# Tuning a nanobody interface against PemK

This site on the growth inhibitor PemK from *Methanolobus halotolerans* poses a mixed chemical problem. Its strands expose hydrophobic side chains next to backbone hydrogen-bonding groups, and its loops carry lysines. A binder must cover the nonpolar surface while compensating for water displaced from polar groups. All structures and binding effects described here are computed, and none is measured experimentally.

Target sequence: MMRHGNTWKKSGSRKNMIAKWEVAVVDYPFTDGSGKKLRPTLVLTDPIQNDVILCQVTTKKPQDNYAVTLTSADMEYGPIKYPSWIRINKIFTLETKFIEFSIGKINQSKQHEVSSVLAKLFKNT

Starting nanobody: QVQLQESGGGLVQAGGSLRLSCAASGNPIGDNIYGWYRQAPGKEREFVAAILSNGTPYYADSVKGRFTISRDNAKNTVYLQMNSLKPEDTAVYYCASVENGYWGQGTQVTVSS

Computed backbone of the complex, before any changes:
Amino acid sequence: MMRHGNTWKKSGSRKNMIAKWEVAVVDYPFTDGSGKKLRPTLVLTDPIQNDVILCQVTTKKPQDNYAVTLTSADMEYGPIKYPSWIRINKIFTLETKFIEFSIGKINQSKQHEVSSVLAKLFKNT
Amino acid sequence: QVQLQESGGGLVQAGGSLRLSCAASGNPIGDNIYGWYRQAPGKEREFVAAILSNGTPYYADSVKGRFTISRDNAKNTVYLQMNSLKPEDTAVYYCASVENGYWGQGTQVTVSS
Repeated sequence: MMRHGNTWKKSGSRKNMIAKWEVAVVDYPFTDGSGKKLRPTLVLTDPIQNDVILCQVTTKKPQDNYAVTLTSADMEYGPIKYPSWIRINKIFTLETKFIEFSIGKINQSKQHEVSSVLAKLFKNT
Repeated sequence: QVQLQESGGGLVQAGGSLRLSCAASGNPIGDNIYGWYRQAPGKEREFVAAILSNGTPYYADSVKGRFTISRDNAKNTVYLQMNSLKPEDTAVYYCASVENGYWGQGTQVTVSS
């Protein structure tokens, strides 16, 4: 069962679930092993058992060809004030329990754009 | 780059209150998401609270109802009002500019029984 929620909580038979196309803040380990760091991400899949596939969101414009912009105009709901970049090539898998909250969801036009860049990534590399 | 300067930590008795502040400066000055984390000795750093650009807050379950996050965009400052403090709230508290990827230096909060 998929649900939108701000926090993970399991109570008996119920669970809040992250969904595809949400912009989620996840708690991701530092590469130096010093602990976890929150990172904004775009959720690329609905949960597959307790995992999702995500890509990074950042404020710094990447120099590769696999990033797209994320602005307030790209959101179906949720606040974005400062322009960002979705880094479609920076893909990773994460257990859903490490998702701290969702800030919103990208709209259909941006979903199509992301899907196109995903196809480009896997076709050309 | 962004600099974050925390203040307001200290020693307080159980049941007391503290207000933490975090002043953001540098380039880029704004972030869609600011947060507070804490790290107790021998434990992993953990999420405490976050606030979105429109003021929408999120809280870890352990602090919900006791802590309040707020932001003043004109002052580029984020606050954490901590009420009903417990000894288990003892930690170094870090402010974060989440999307920009910067942390403050931390401020110690110690809650005595």

Numbering runs sequentially along each chain, without an antibody scheme. All mutations are in the nanobody, whose binding loops are CDR1, CDR2 and CDR3. Each variant is compared with the parent sequence, the best design up to that point.

## Ser53 to Trp

Ser53 in CDR2 rests against target Lys81. With Trp there, the variant is predicted to bind worse. The indole reaches target Pro79, Ile80 and Lys81, but binder Asn32 loses target Ile80, and binder Glu99 loses its hydrogen bond to target Ser84. These losses may outweigh the added packing.

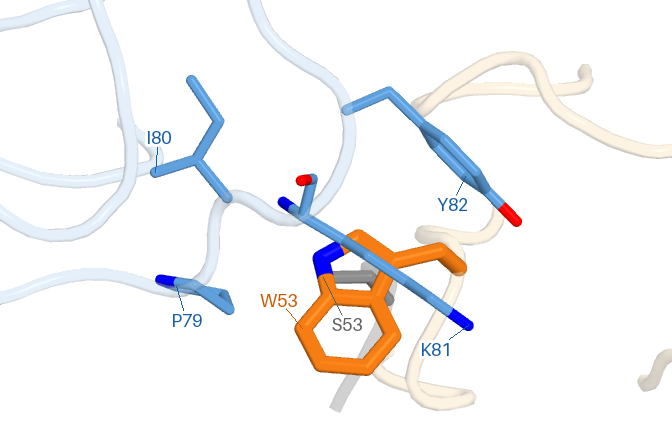
Ser53 to Trp near target Pro79 to Tyr82, with the old side chain gray, the new one orange and target residues blue. Here and below, any dashes link polar atoms that lie close in one sampled model; some don't hold up in repeat predictions, and the text doesn't count them.

## Glu99 to Leu

Glu99 in CDR3 contacts target Pro40, Thr58 and Thr59 and hydrogen-bonds to Ser84. Mutation to Leu is predicted to impair binding. Only the Pro40 contact survives, suggesting that the polar side chain is useful in this pose.

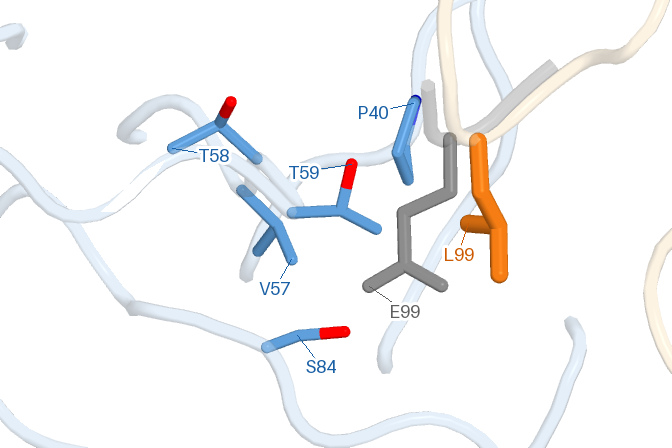
Glu99 to Leu near target Pro40, Thr58, Thr59 and Ser84.

## Gly30 to Lys, Asn32 to Asp, Tyr58 to Leu and Glu99 to Arg

Gly30 grazes target Tyr82, Asn32 bonds to the target backbone at Lys81 and Tyr82, Tyr58 engages target Phe101 and Ser102, and Glu99 bonds to target Ser84. Together, the mutations are predicted to be very harmful. No reliable pose emerges, and no single mutation can be blamed.

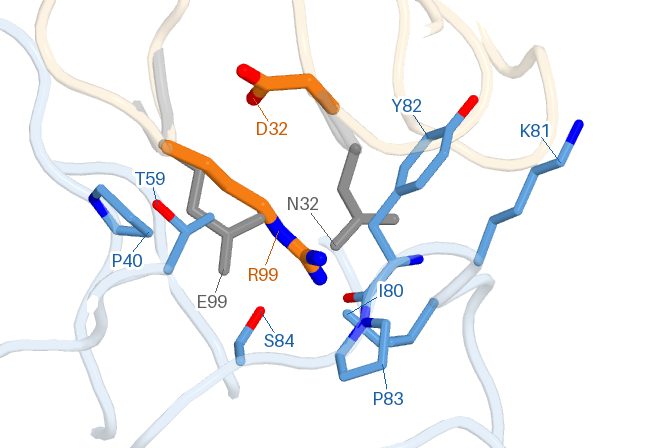
Glu99 to Arg and Asn32 to Asp, overlaid on the parent pose near target Thr59, Lys81, Tyr82 and Ser84.

## Gly30 to Glu

Gly30 in CDR1, which only brushes target Tyr82, becomes Glu. The variant is predicted to bind far more weakly and cannot be placed with confidence. So marginal a contact does not explain this, though the loop may need glycine's backbone freedom.

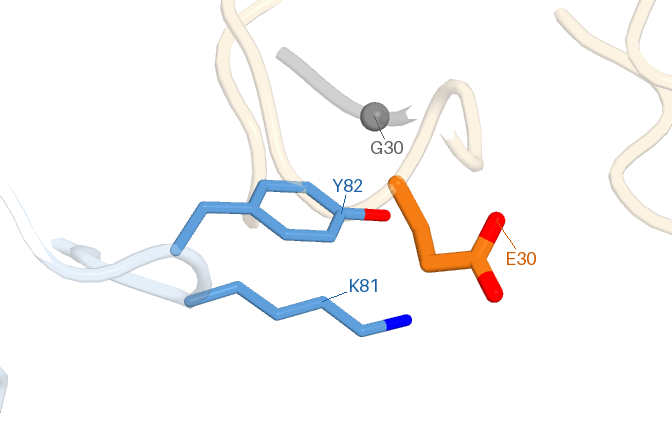
Gly30 to Glu, overlaid on the parent pose near target Lys81 and Tyr82.

## Asn54 to Asp, Thr56 to Ser, Tyr58 to Arg and Gly101 to Asn

Asn54 touches target Pro79, while Tyr58 lies against target Phe101 and bonds to the Ser102 backbone. Thr56 and Gly101 have no persistent contacts. This variant is predicted to bind better and becomes the parent sequence.

Arg58 keeps tyrosine's contacts and adds a hydrogen bond to the backbone of target Ile103. Asn101 meets target Lys37 and Leu38, bonding to the latter's backbone. Asp54 still touches target Pro79, and Ser56 stays free. As the pose shifts, binder Asp31 gains a salt bridge to target Lys81, while binder Asn32 loses its hydrogen bonds. The new polar contacts plausibly help, but their contributions cannot be separated here.

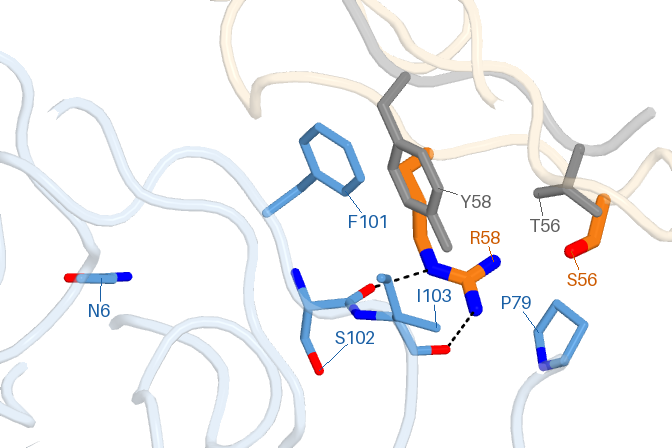
Tyr58 to Arg and Thr56 to Ser near target Pro79, Phe101, Ser102 and Ile103.

## Asp54 to Val

Asp54 in CDR2 contacts target Pro79. The Val variant comes out far behind in the prediction, with no dependable pose. Asp and Asn suit tight turns, so a beta-branched residue may distort this loop.

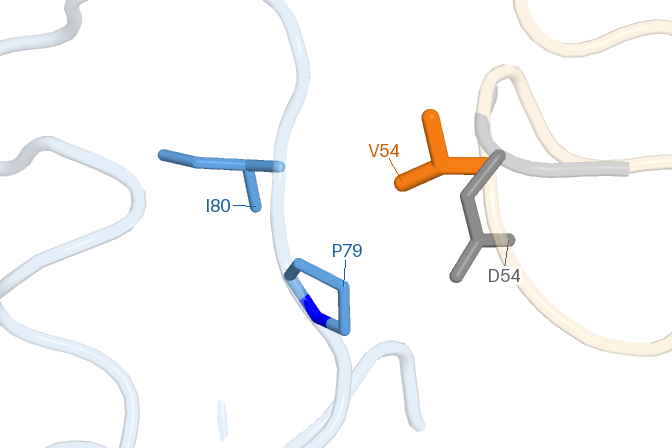
Asp54 to Val near target Pro79 and Ile80.

## Leu52 to Phe

Leu52 in CDR2 sits among target Pro79, Phe101 and Ile103. Mutation to Phe is predicted to impair binding severely. The modelled placement becomes uncertain, perhaps because a rigid ring cannot fit the space that leucine fills.

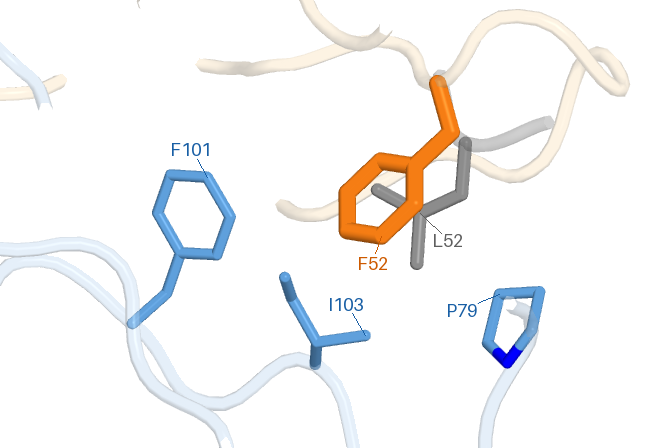
Leu52 to Phe near target Pro79, Phe101 and Ile103.

## Leu52 to Gln

Gln replaces Leu52 in the same hydrophobic cluster. This variant is predicted to bind much worse. Gln52 retains only target Pro79, and the shifted binder loses its Asp31 salt bridge and one Arg58 hydrogen bond, although Asn32 regains its bonds. A polar amide probably suits this nonpolar patch poorly.

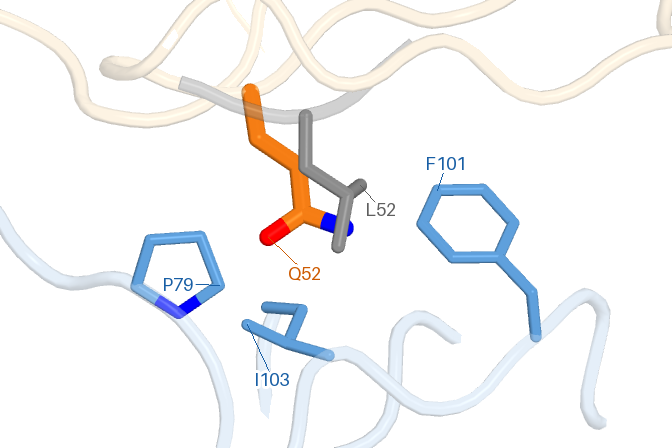
Leu52 to Gln near target Pro79, Phe101 and Ile103.

## Ala50 to Pro

Ala50 in CDR2 lies against target Phe101. Pro here is predicted to be harmful. It keeps that contact, but the binder moves, separating its Leu52 from target Phe101 and trading its Asp31 salt bridge for Asn32 contacts. Proline's constrained backbone may be responsible.

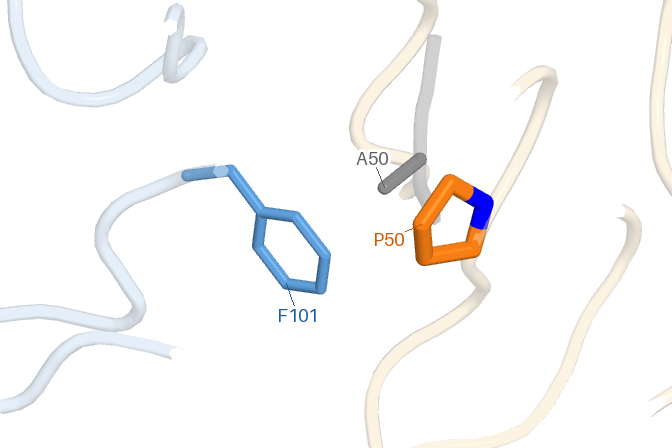
Ala50 to Pro beside target Phe101.

## Asn101 to Ile

Binder Asn101 in CDR3 touches target Lys37 and Leu38 and bonds to the Leu38 backbone. With Ile, the nanobody is predicted to bind much more weakly. Ile touches both residues but cannot make the hydrogen bond, a likely cause of the decline. Binder Trp103 also loses target Leu38.

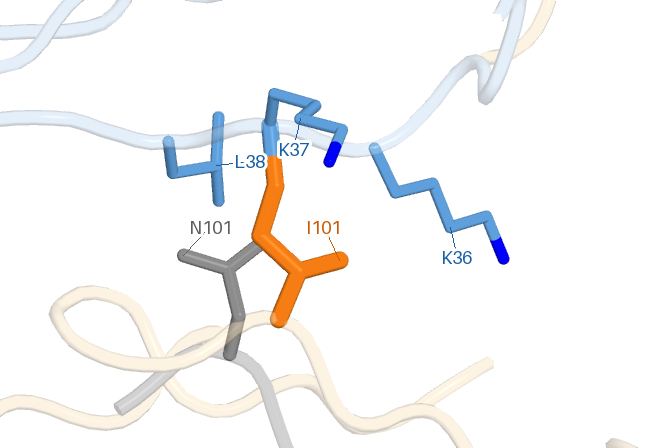
Asn101 to Ile near target Lys36, Lys37 and Leu38.

## Glu99 to Leu, with Arg58 and Asn101 present

In the current parent sequence, Glu99 has no lasting target contact. Mutation to Leu is now predicted to improve binding and is carried forward. Leu99 meets target Val25 and Pro40, while binder Val98 exchanges target Val25 for Phe101. The mutation that earlier cost a hydrogen bond now apparently adds hydrophobic packing without that penalty.

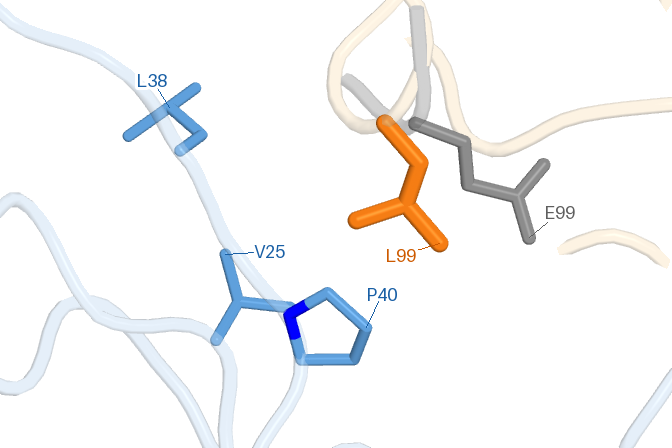
Glu99 to Leu near target Val25, Leu38 and Pro40.

## Arg58 to Tyr

Arg58 in CDR2 lies along target Phe101 and bonds to the Ser102 and Ile103 backbone. Restoring Tyr is predicted to be very harmful. Tyr58 merely grazes target Ser102, the pose shifts, and binder Asn101 loses its hydrogen bond. This isolated reversal suggests that arginine anchors the current pose.

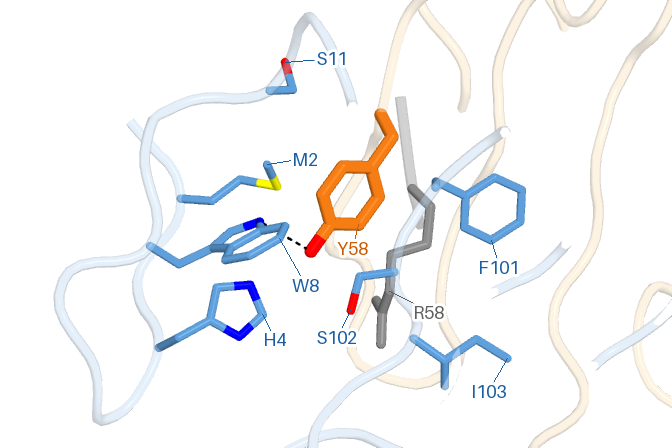
Arg58 to Tyr near target Phe101, Ser102 and Ile103.

## Arg58 to Leu

Leu replaces the same arginine, which spans target Phe101 to Ile103. The variant is predicted to bind far worse. Leu58 keeps target Phe101 but makes neither hydrogen bond, and in the altered pose binder Leu52 loses target Pro79 and Ile103. Hydrophobic contact alone seems insufficient here.

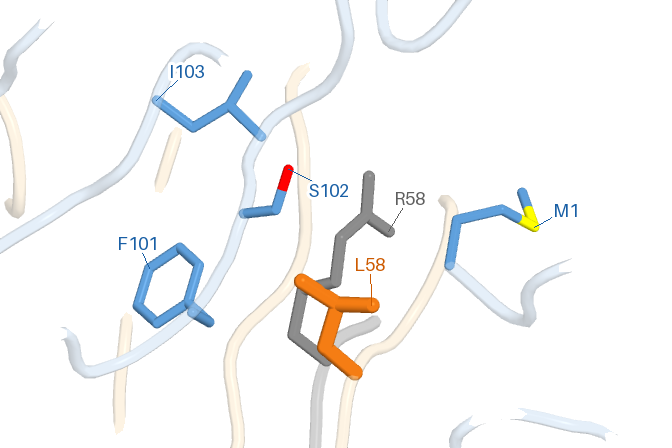
Arg58 to Leu near target Phe101, Ser102 and Ile103.

## Asp31 to Tyr, Ile33 to Val, Leu52 to Phe and Asp54 to His

Asp31 lightly contacts target Tyr82, while Ile33, Leu52 and Asp54 collectively cover target Pro79, Phe101 and Ile103. The combination comes out far behind in the prediction and has no trustworthy pose. Phe52, already unfavorable alone, could be enough to explain this.

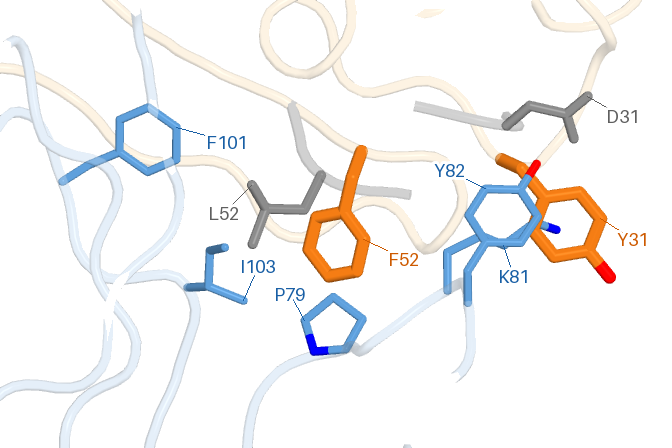
Leu52 to Phe and Asp31 to Tyr, overlaid on the parent pose near target Pro79, Tyr82 and Phe101.

## Asp54 to Phe

Asp54, next to target Pro79, becomes Phe. The mutation is predicted to impair binding greatly, leaving the pose unresolved. As with Val, a hydrophobic residue appears unable to replace a small polar one in this loop.

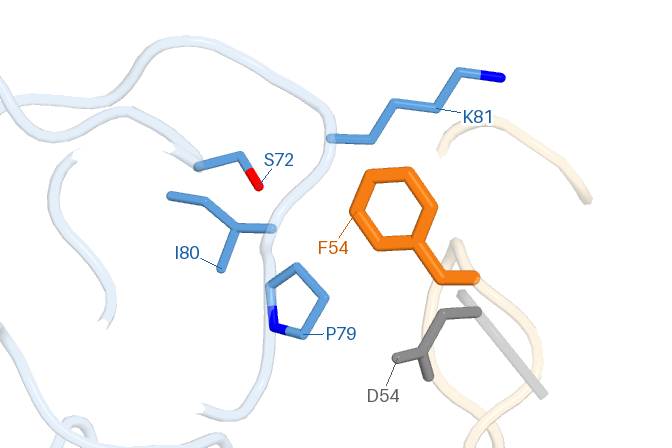
Asp54 to Phe near target Pro79, Ile80 and Lys81.

## Asp31 to Glu, Leu52 to Phe, Ser53 to Asn and Val98 to Ala

Asp31 skims target Tyr82, Leu52 fills the hydrophobic cluster, Ser53 meets target Lys81, and Val98 touches target Leu38 and Phe101. The variant is predicted to bind much more weakly, with no convincing placement. Phe52 is again a suspect, although the other mutations may contribute.

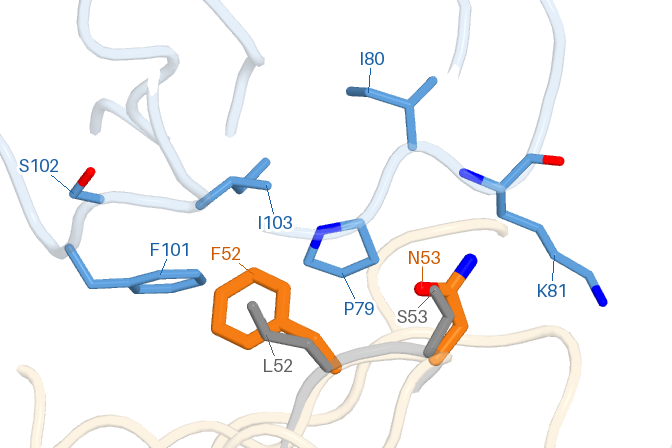
Leu52 to Phe and Ser53 to Asn, overlaid on the parent pose near target Pro79, Lys81 and Ile103.

## Ser53 to Trp, with Arg58, Leu99 and Asn101 present

Ser53 still contacts only target Lys81. This time the Trp variant is predicted to bind more tightly and becomes the parent sequence. The indole covers target Pro79, Ile80, Lys81 and now Ile103, and the backbone of binder Asp31 bonds to target Tyr82. The Asn32 and Glu99 contacts that Trp previously disrupted are already gone, which may let its added packing pay off.

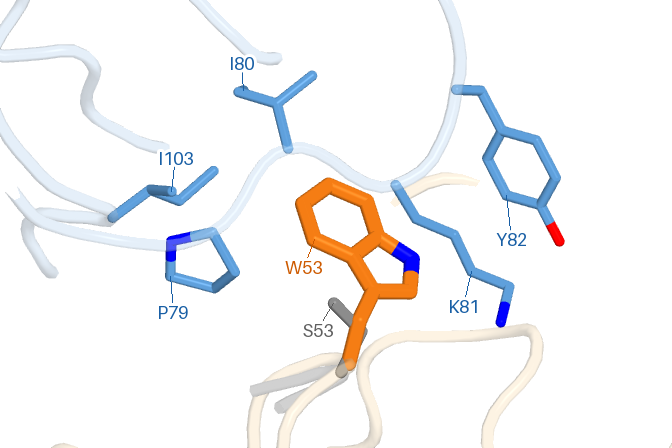
Ser53 to Trp near target Pro79 to Tyr82 and Ile103.

## Gly30 to Tyr, Asp31 to Trp, Ile33 to Leu and Ser56 to Phe

Gly30 and Ser56 brush target Lys81 and Pro79, respectively. Asp31 pairs with target Lys81, and Ile33 contacts target Phe101 and Ile103. The variant comes out behind in the prediction. Trp31 keeps the backbone bond to target Tyr82 but loses the salt bridge, a plausible cost that is not isolated here. Leu33 preserves the packing, while Tyr30 and Phe56 add no firm contact.

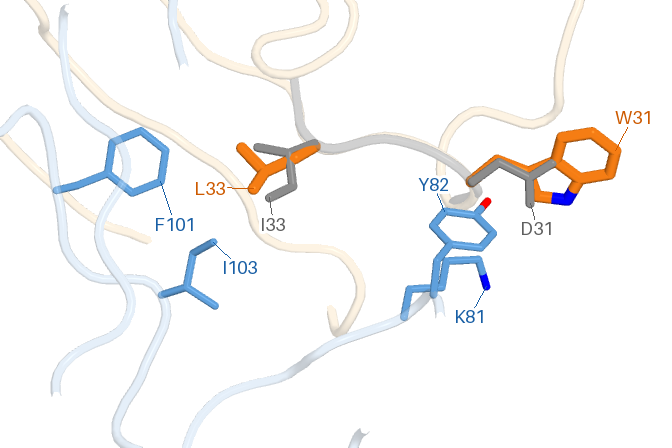
Ile33 to Leu and Asp31 to Trp near target Lys81, Tyr82, Phe101 and Ile103.

## Ile33 to Ala, Ser56 to Asn, Arg58 to Met and Leu99 to Val

Ile33 and Arg58 engage the target strand from Phe101 to Ile103, Ser56 grazes target Pro79, and Leu99 meets target Val25 and Pro40. These mutations are predicted to be strongly harmful, and no reliable pose remains. Shrinking two hydrophobic side chains while removing arginine's hydrogen-bond donors probably withdraws too much support.

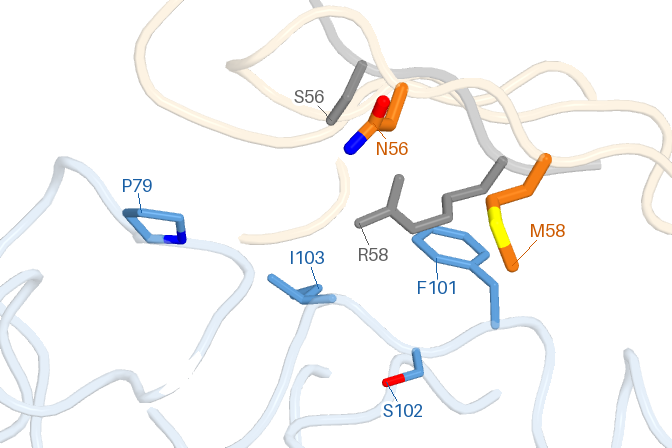
Arg58 to Met and Ser56 to Asn near target Pro79, Phe101, Ser102 and Ile103.

## The resulting design and what PemK wants from a binder

The best design carries Ser53 to Trp, Asn54 to Asp, Thr56 to Ser, Tyr58 to Arg, Glu99 to Leu and Gly101 to Asn. It is predicted to bind far better than the starting nanobody, with a confidently modelled interface.

Final sequence: QVQLQESGGGLVQAGGSLRLSCAASGNPIGDNIYGWYRQAPGKEREFVAAILWDGSPRYADSVKGRFTISRDNAKNTVYLQMNSLKPEDTAVYYCASVLNNYWGQGTQVTVSS

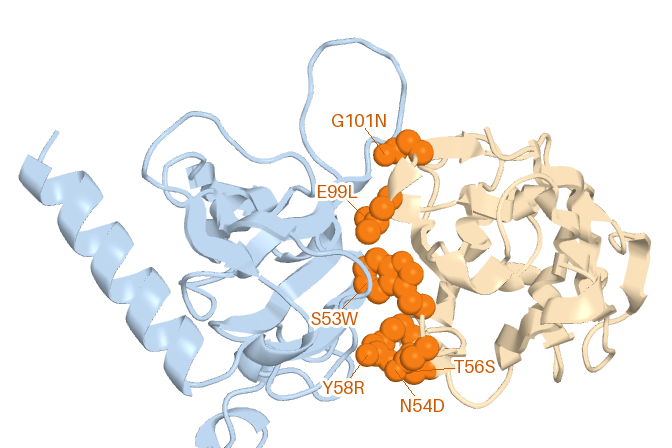
The final complex, with the target pale blue, the binder pale orange and mutated side chains as orange spheres.

The predictions favor closely fitted hydrophobic packing. Binder Ile33, Ala50, Leu52 and Trp53 cover the target patch around Pro79, Phe101 and Ile103, while Val98 and Leu99 cover target Val25, Leu38 and Pro40. Framework residues Tyr37, Phe47 and Trp103 extend this surface.

They also favor polar side chains that reach the target backbone, namely binder Arg58 for target Ser102 and Ile103, and binder Asn101 for target Leu38. A small polar residue suits binder position 54, and Asp31 complements target Lys81.

In the binder, the predictions argue against Phe or Gln at 52, Pro at 50, Glu at 30, and hydrophobic replacements at 54, 58 or 101. Trp53 and Leu99 are favored only after the pose has shifted, so a rejected mutation can deserve another test once its surroundings change.